Biochemist: The surface this minibinder covers is a β-sheet face and its adjoining loops on a WGR domain-containing protein from Desulfuromonadia.

The target is: MSATSRFTSYCRCQLVLINPALNRRRIYFLEICQGLFHVVLFRAWGRIGYRVRCKEEWYPKIEDAVKEANRLYREKTRKGYRETSHY

The starting binder is: MKKYMYIATYLGTVMVDGMPEREFTQSIKDFTAKSKKDLKEKIEEIAKEAKRIHFRDYGDFFDYKVGVFVFDENGELVASVPAFEGKVIFN

Structural biologist: All the structures and binding effects here are computed, not measured. Each round alters the baseline, meaning the best design so far.

Biochemist: Binder R22, on strand 2, forms a salt bridge with target E31 and rests against F42, close to the like-charged R12. Would R22T hurt binding?

Structural biologist: Yes, it's predicted to hurt. Threonine keeps the contact with target F42 but loses the salt bridge, which probably outweighs any relief from repulsion. R22 stays.

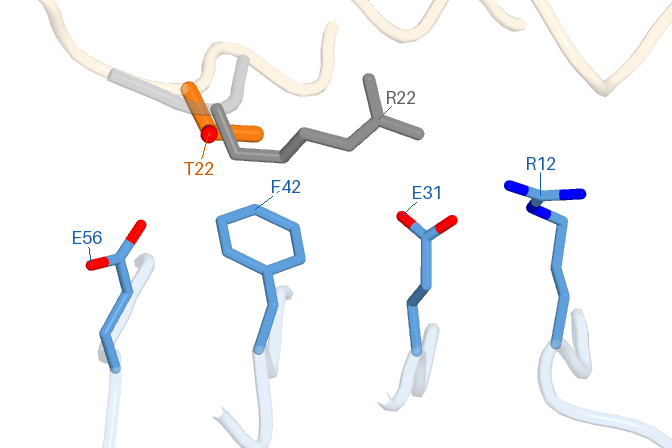
R22T near target R12, E31, F42 and E56, with the old side chain gray, the new one orange and target residues blue. Dashes in these pictures mark polar contacts in a single prediction; the text counts only contacts that most of the models share.

Biochemist: Binder L11, on strand 1, lies against target F29 and Y87. Tell me what L11V does to affinity.

Structural biologist: It leaves predicted affinity about the same, so L11 stays. Valine keeps target F29 and trades Y87 for F42, apparently an even exchange of aromatic partners.

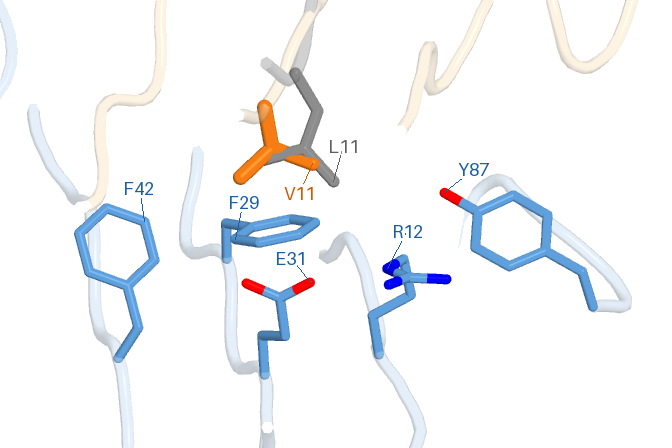
L11V with target F29, F42 and Y87.

Biochemist: Is L11Y a favourable change at that same spot?

Structural biologist: No, it's modelled as unfavourable and is dropped. Tyrosine touches only target F29. Valine also loses Y87 but picks up F42, so I suspect the bulky ring fits less well than an aliphatic side chain.

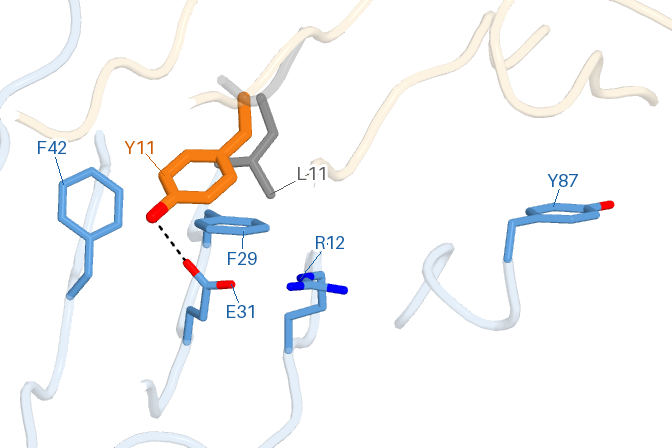
L11Y with target F29, F42 and Y87.

Biochemist: Binder P82, on strand 4, has no lasting contact with the target. Would P82D weaken binding?

Structural biologist: No, it should help, actually, and it joins the baseline. Aspartate has no lasting contact either, but binder L11 now meets target R12, and binder F69 meets target Y87. Removing proline may relax the strand, though that is an inference.

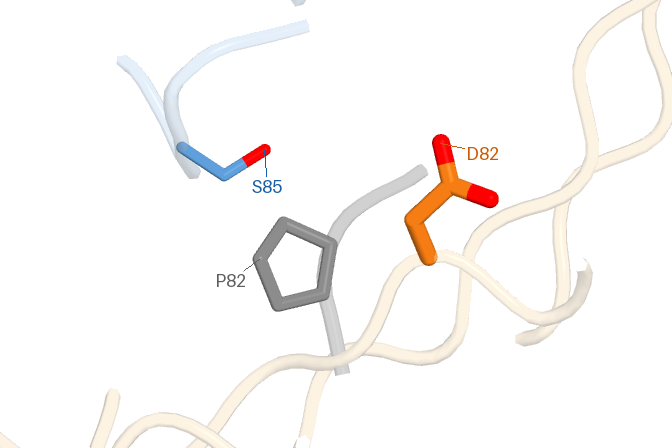
P82D with target S85.

Biochemist: Binder T9, on strand 1, hydrogen-bonds to target Q14 and Y87. What does T9Q do to affinity?

Structural biologist: It's predicted to lower it, so T9 stays. Glutamine keeps those bonds but leans on target Y87 instead of Q14. Elsewhere, binder D63 loses its salt bridge to target R12 while strand 2 gains hydrogen bonds. These mixed changes give no clear cause.

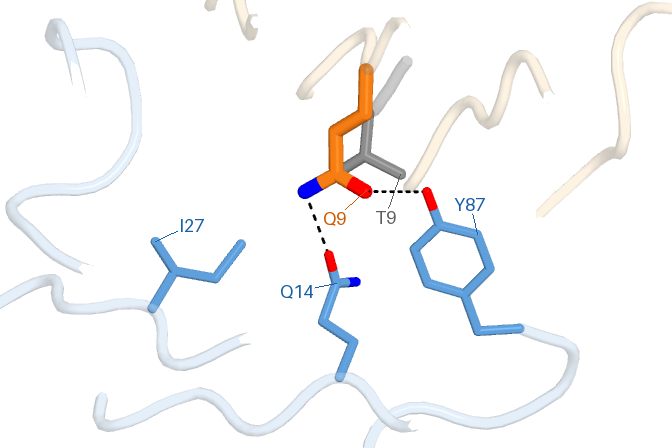
T9Q with target Q14, I27 and Y87.

Biochemist: Binder E76 sits in a loop without a regular target partner. Is E76A favourable?

Structural biologist: It's neutral in the predictions and isn't kept. Alanine finds no partner either, which probably explains the indifference.

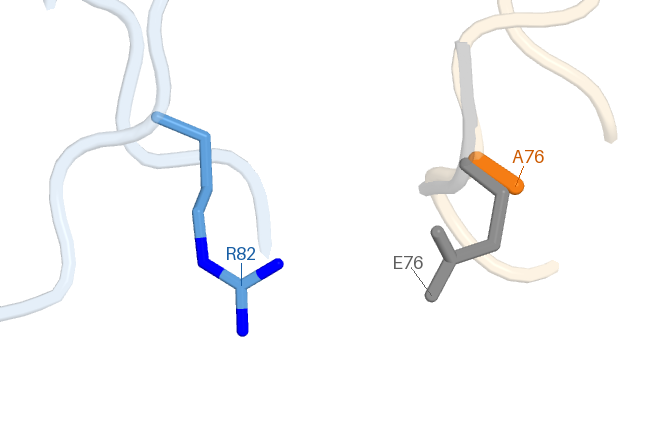
E76A with target R82.

Biochemist: Its loop neighbour L77 touches target T84. Would L77E hurt binding?

Structural biologist: No, it's predicted to help a great deal, and it enters the baseline. Glutamate lies along target T84 and S85, hydrogen-bonding to the serine's side chain and backbone. Leucine's side chain cannot do that, which likely explains the gain. Binder R22 also adds a backbone hydrogen bond with target E56, although binder T9 loses its bond to target Q14.

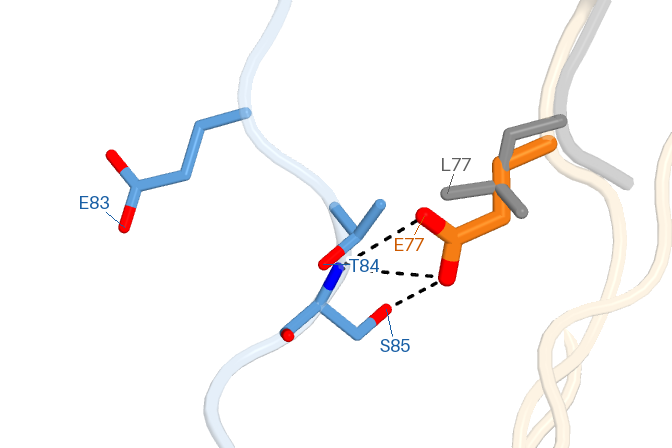
L77E with target E83, T84 and S85.

Biochemist: So binder R22 now engages target E31, F42 and E56. Tell me what R22L does to affinity.

Structural biologist: It lowers computed affinity, so R22 remains. Leucine keeps only target F42, and binder Q26 loses its hold on the target's I48 loop. As with threonine, packing seems a poor replacement for the salt bridge.

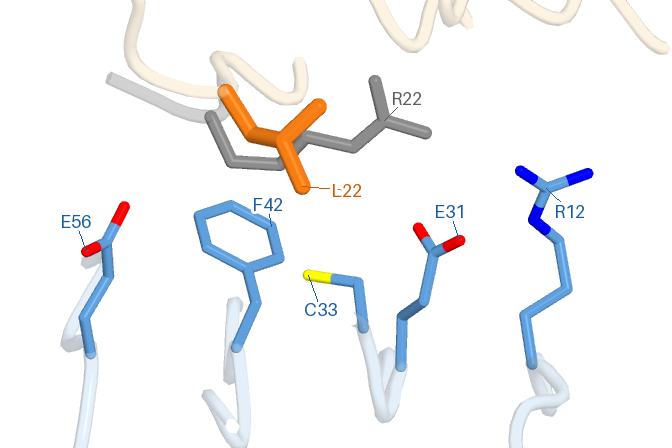
R22L with target R12, E31, F42 and E56.

Biochemist: Binder E21, on strand 2, just grazes target E56. Is E21R favourable?

Structural biologist: It's expected to be neither favourable nor harmful, and E21 stays. Arginine also only brushes target E56, perhaps too loosely for the charge reversal to matter.

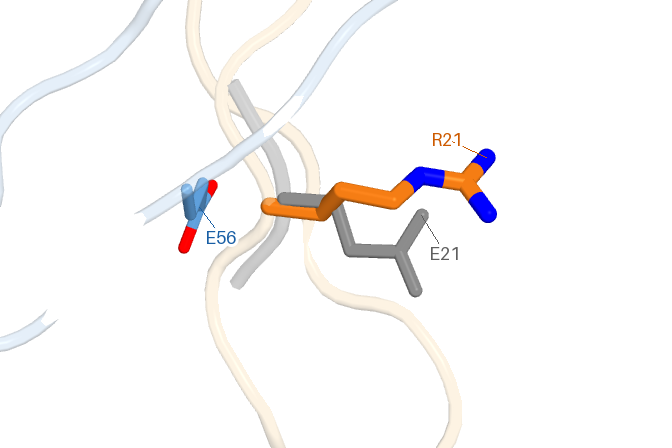
E21R with target E56.

Biochemist: Binder F69, on strand 3, rests on target Q14, T84 and Y87. Would F69Y hurt binding?

Structural biologist: No, the prediction shows no real effect, so F69 stays. Tyrosine swaps target T84 for S85. Target Y87 gains a hydrogen bond from binder S80 but loses the one from binder T9, so the changes may cancel.

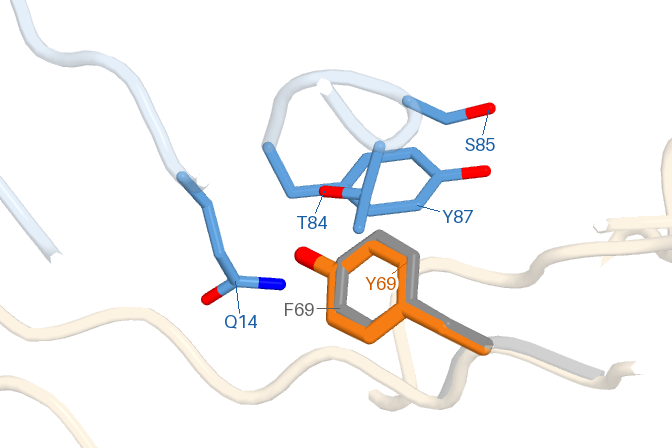
F69Y with target Q14, T84, S85 and Y87.

Biochemist: On the same strand, binder F71 covers target V16 and I18. What does F71S do to affinity?

Structural biologist: It lowers predicted affinity sharply, and F71 is retained. The variant cannot be placed reliably on the target, so its contacts are unknown. A small, polar serine presumably leaves that hydrophobic patch uncovered.

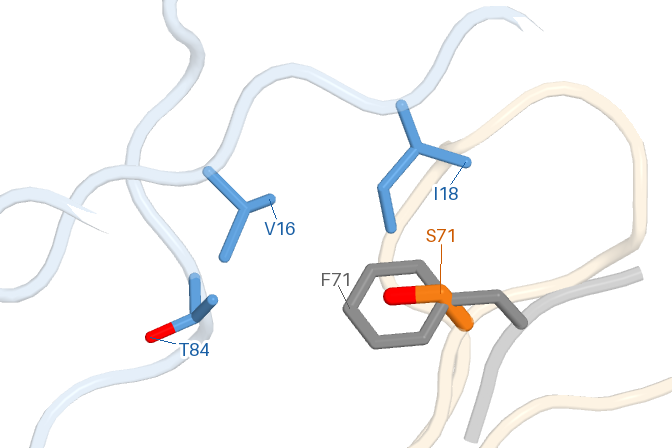
F71S laid onto the earlier design's pose, with target V16, I18 and T84.

Biochemist: Binder K65, also on strand 3, touches target Y87 and sits near the positive R12. Is K65S favourable?

Structural biologist: It's modelled as neutral and isn't adopted. Serine removes the repulsion and hydrogen-bonds to target R12, but giving up Y87 may offset that.

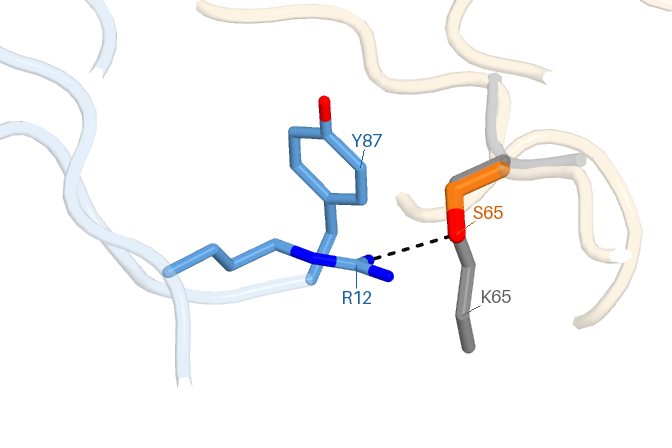
K65S with target R12 and Y87.

Biochemist: Binder M5, on strand 1, lies against target R25. Would M5V weaken binding?

Structural biologist: No, little effect is expected, and M5 stays. The shorter valine hardly reaches target R25, suggesting that this contact contributes little.

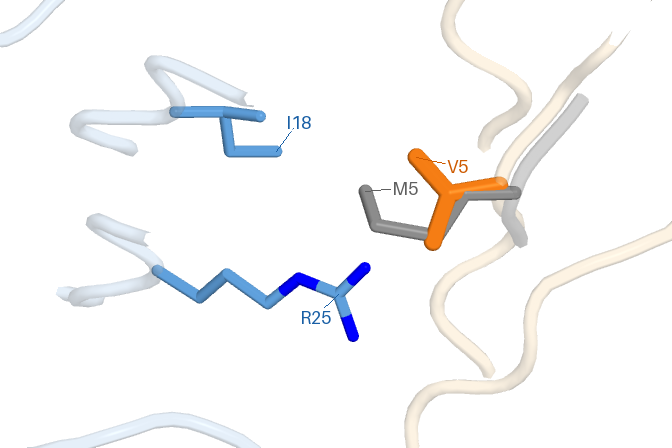
M5V with target I18 and R25.

Biochemist: Binder Q26, on strand 2, touches target I48 and hydrogen-bonds to the backbone of G49 and Y50. Tell me what Q26K does to affinity.

Structural biologist: It's predicted to lower it, so Q26 stays. Lysine contacts target I27, I48 and V52 and bonds to the backbone of R47 and Y50, losing G49. A neutral amide that both donates and accepts hydrogen bonds may suit this loop better than a charged donor.

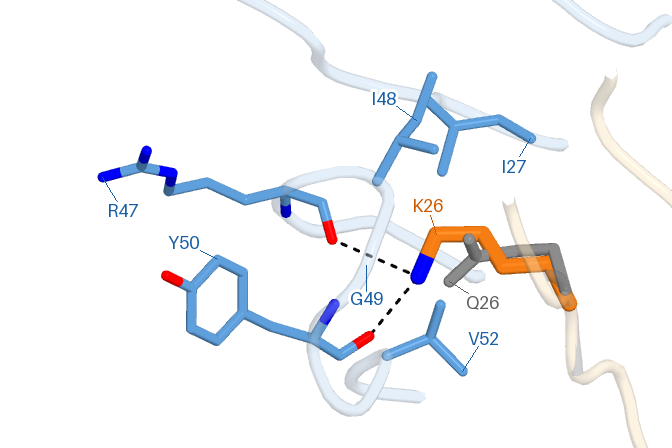
Q26K with target I27, R47, I48, G49, Y50 and V52.

Biochemist: Further along that strand, binder I28 sits against target R25 and I48. Is I28S favourable?

Structural biologist: Yes, it's computed to be favourable and becomes part of the baseline. Serine keeps target I48 and releases R25. Binder Q26 gains a bond to the backbone of target R47, and binder F69 reaches target S85. Perhaps the smaller side chain lets the strand settle against the target's loop.

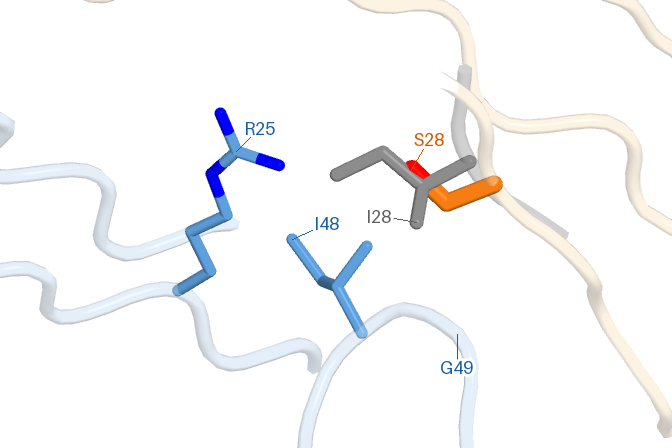
I28S with target R25, I48 and G49.

Biochemist: Binder K65 now touches just target Y87. Would K65H hurt binding?

Structural biologist: No, it should have no real effect, so K65 stays. Histidine keeps target Y87 and adds packing and a hydrogen bond with R12. The contacts don't explain why that brings no benefit.

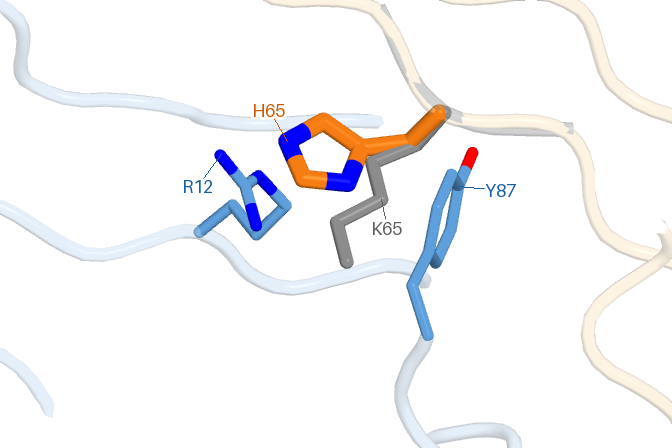
K65H with target R12 and Y87.

Biochemist: Binder E21 still skims target E56. What does E21Q do to affinity?

Structural biologist: It leaves modelled affinity essentially unchanged and isn't kept. Glutamine's contact is just as marginal, so charge again seems unimportant here.

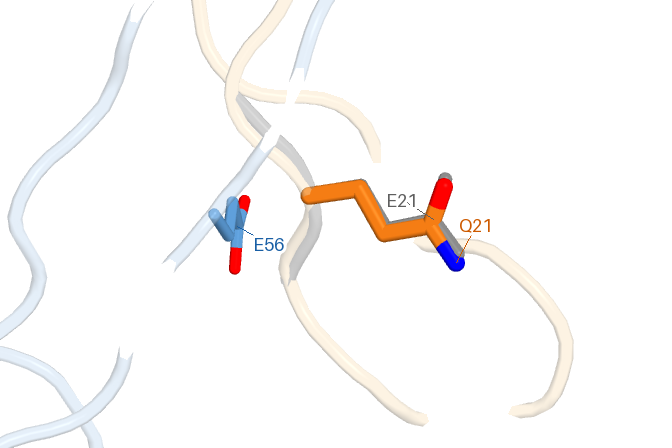
E21Q with target E56.

Biochemist: Binder G67, on strand 3, scarcely meets target Y87. Is G67K favourable?

Structural biologist: It's predicted to be neutral, so G67 stays. Lysine lies against target Y87 and hydrogen-bonds to the backbone of H86, while binder F69 loses target S85. The cost of ordering a flexible side chain may absorb any gain.

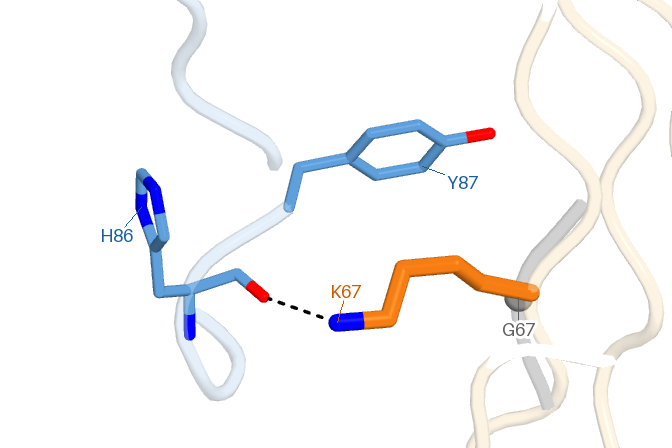
G67K with target H86 and Y87.

Biochemist: Which design comes out best overall?

Structural biologist: The one with the substitutions I28S/L77E/P82D. It is predicted to bind far better than the start, and its interface is modelled with confidence.

Its sequence is: MKKYMYIATYLGTVMVDGMPEREFTQSSKDFTAKSKKDLKEKIEEIAKEAKRIHFRDYGDFFDYKVGVFVFDENGEEVASVDAFEGKVIFN

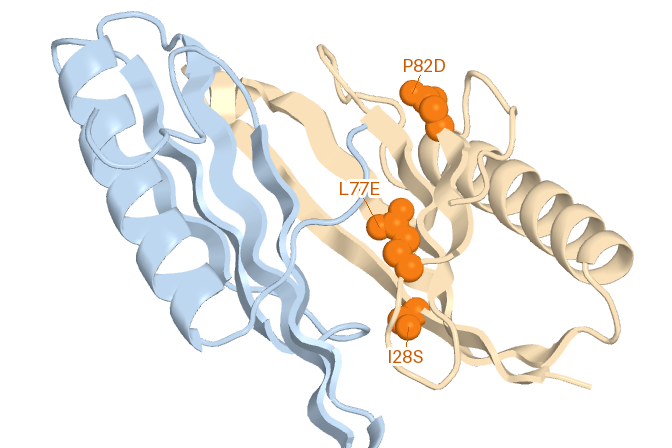
The final complex, with the target pale blue, the binder pale orange and the I28S/L77E/P82D side chains as orange spheres.

Biochemist: What does this target want from a binder, then?

Structural biologist: The predictions favour hydrophobic cover for its sheet. That means binder F71 over target V16 and I18, and an aliphatic residue at binder position 11 against target F29. Binder F24 also covers target I27, F29, F42 and A44, though no round tests it.

Around that core, they favour well-placed polar groups. Binder R22 pairs with target E31, binder T9 bonds to target Y87, binder Q26 holds the backbone around target G49, and binder E77 bonds to target S85. In the binder, serine is also preferred to isoleucine at 28, and aspartate to proline at 82, probably for indirect reasons.

Binder positions 5, 21, 65, 67, 69 and 76 tolerate the substitutions tried, but extra contacts there bring no clear predicted gain. The predictions advise against glutamine at 9, tyrosine at 11, lysine at 26, losing the arginine at 22 and, above all, a small polar residue in place of F71.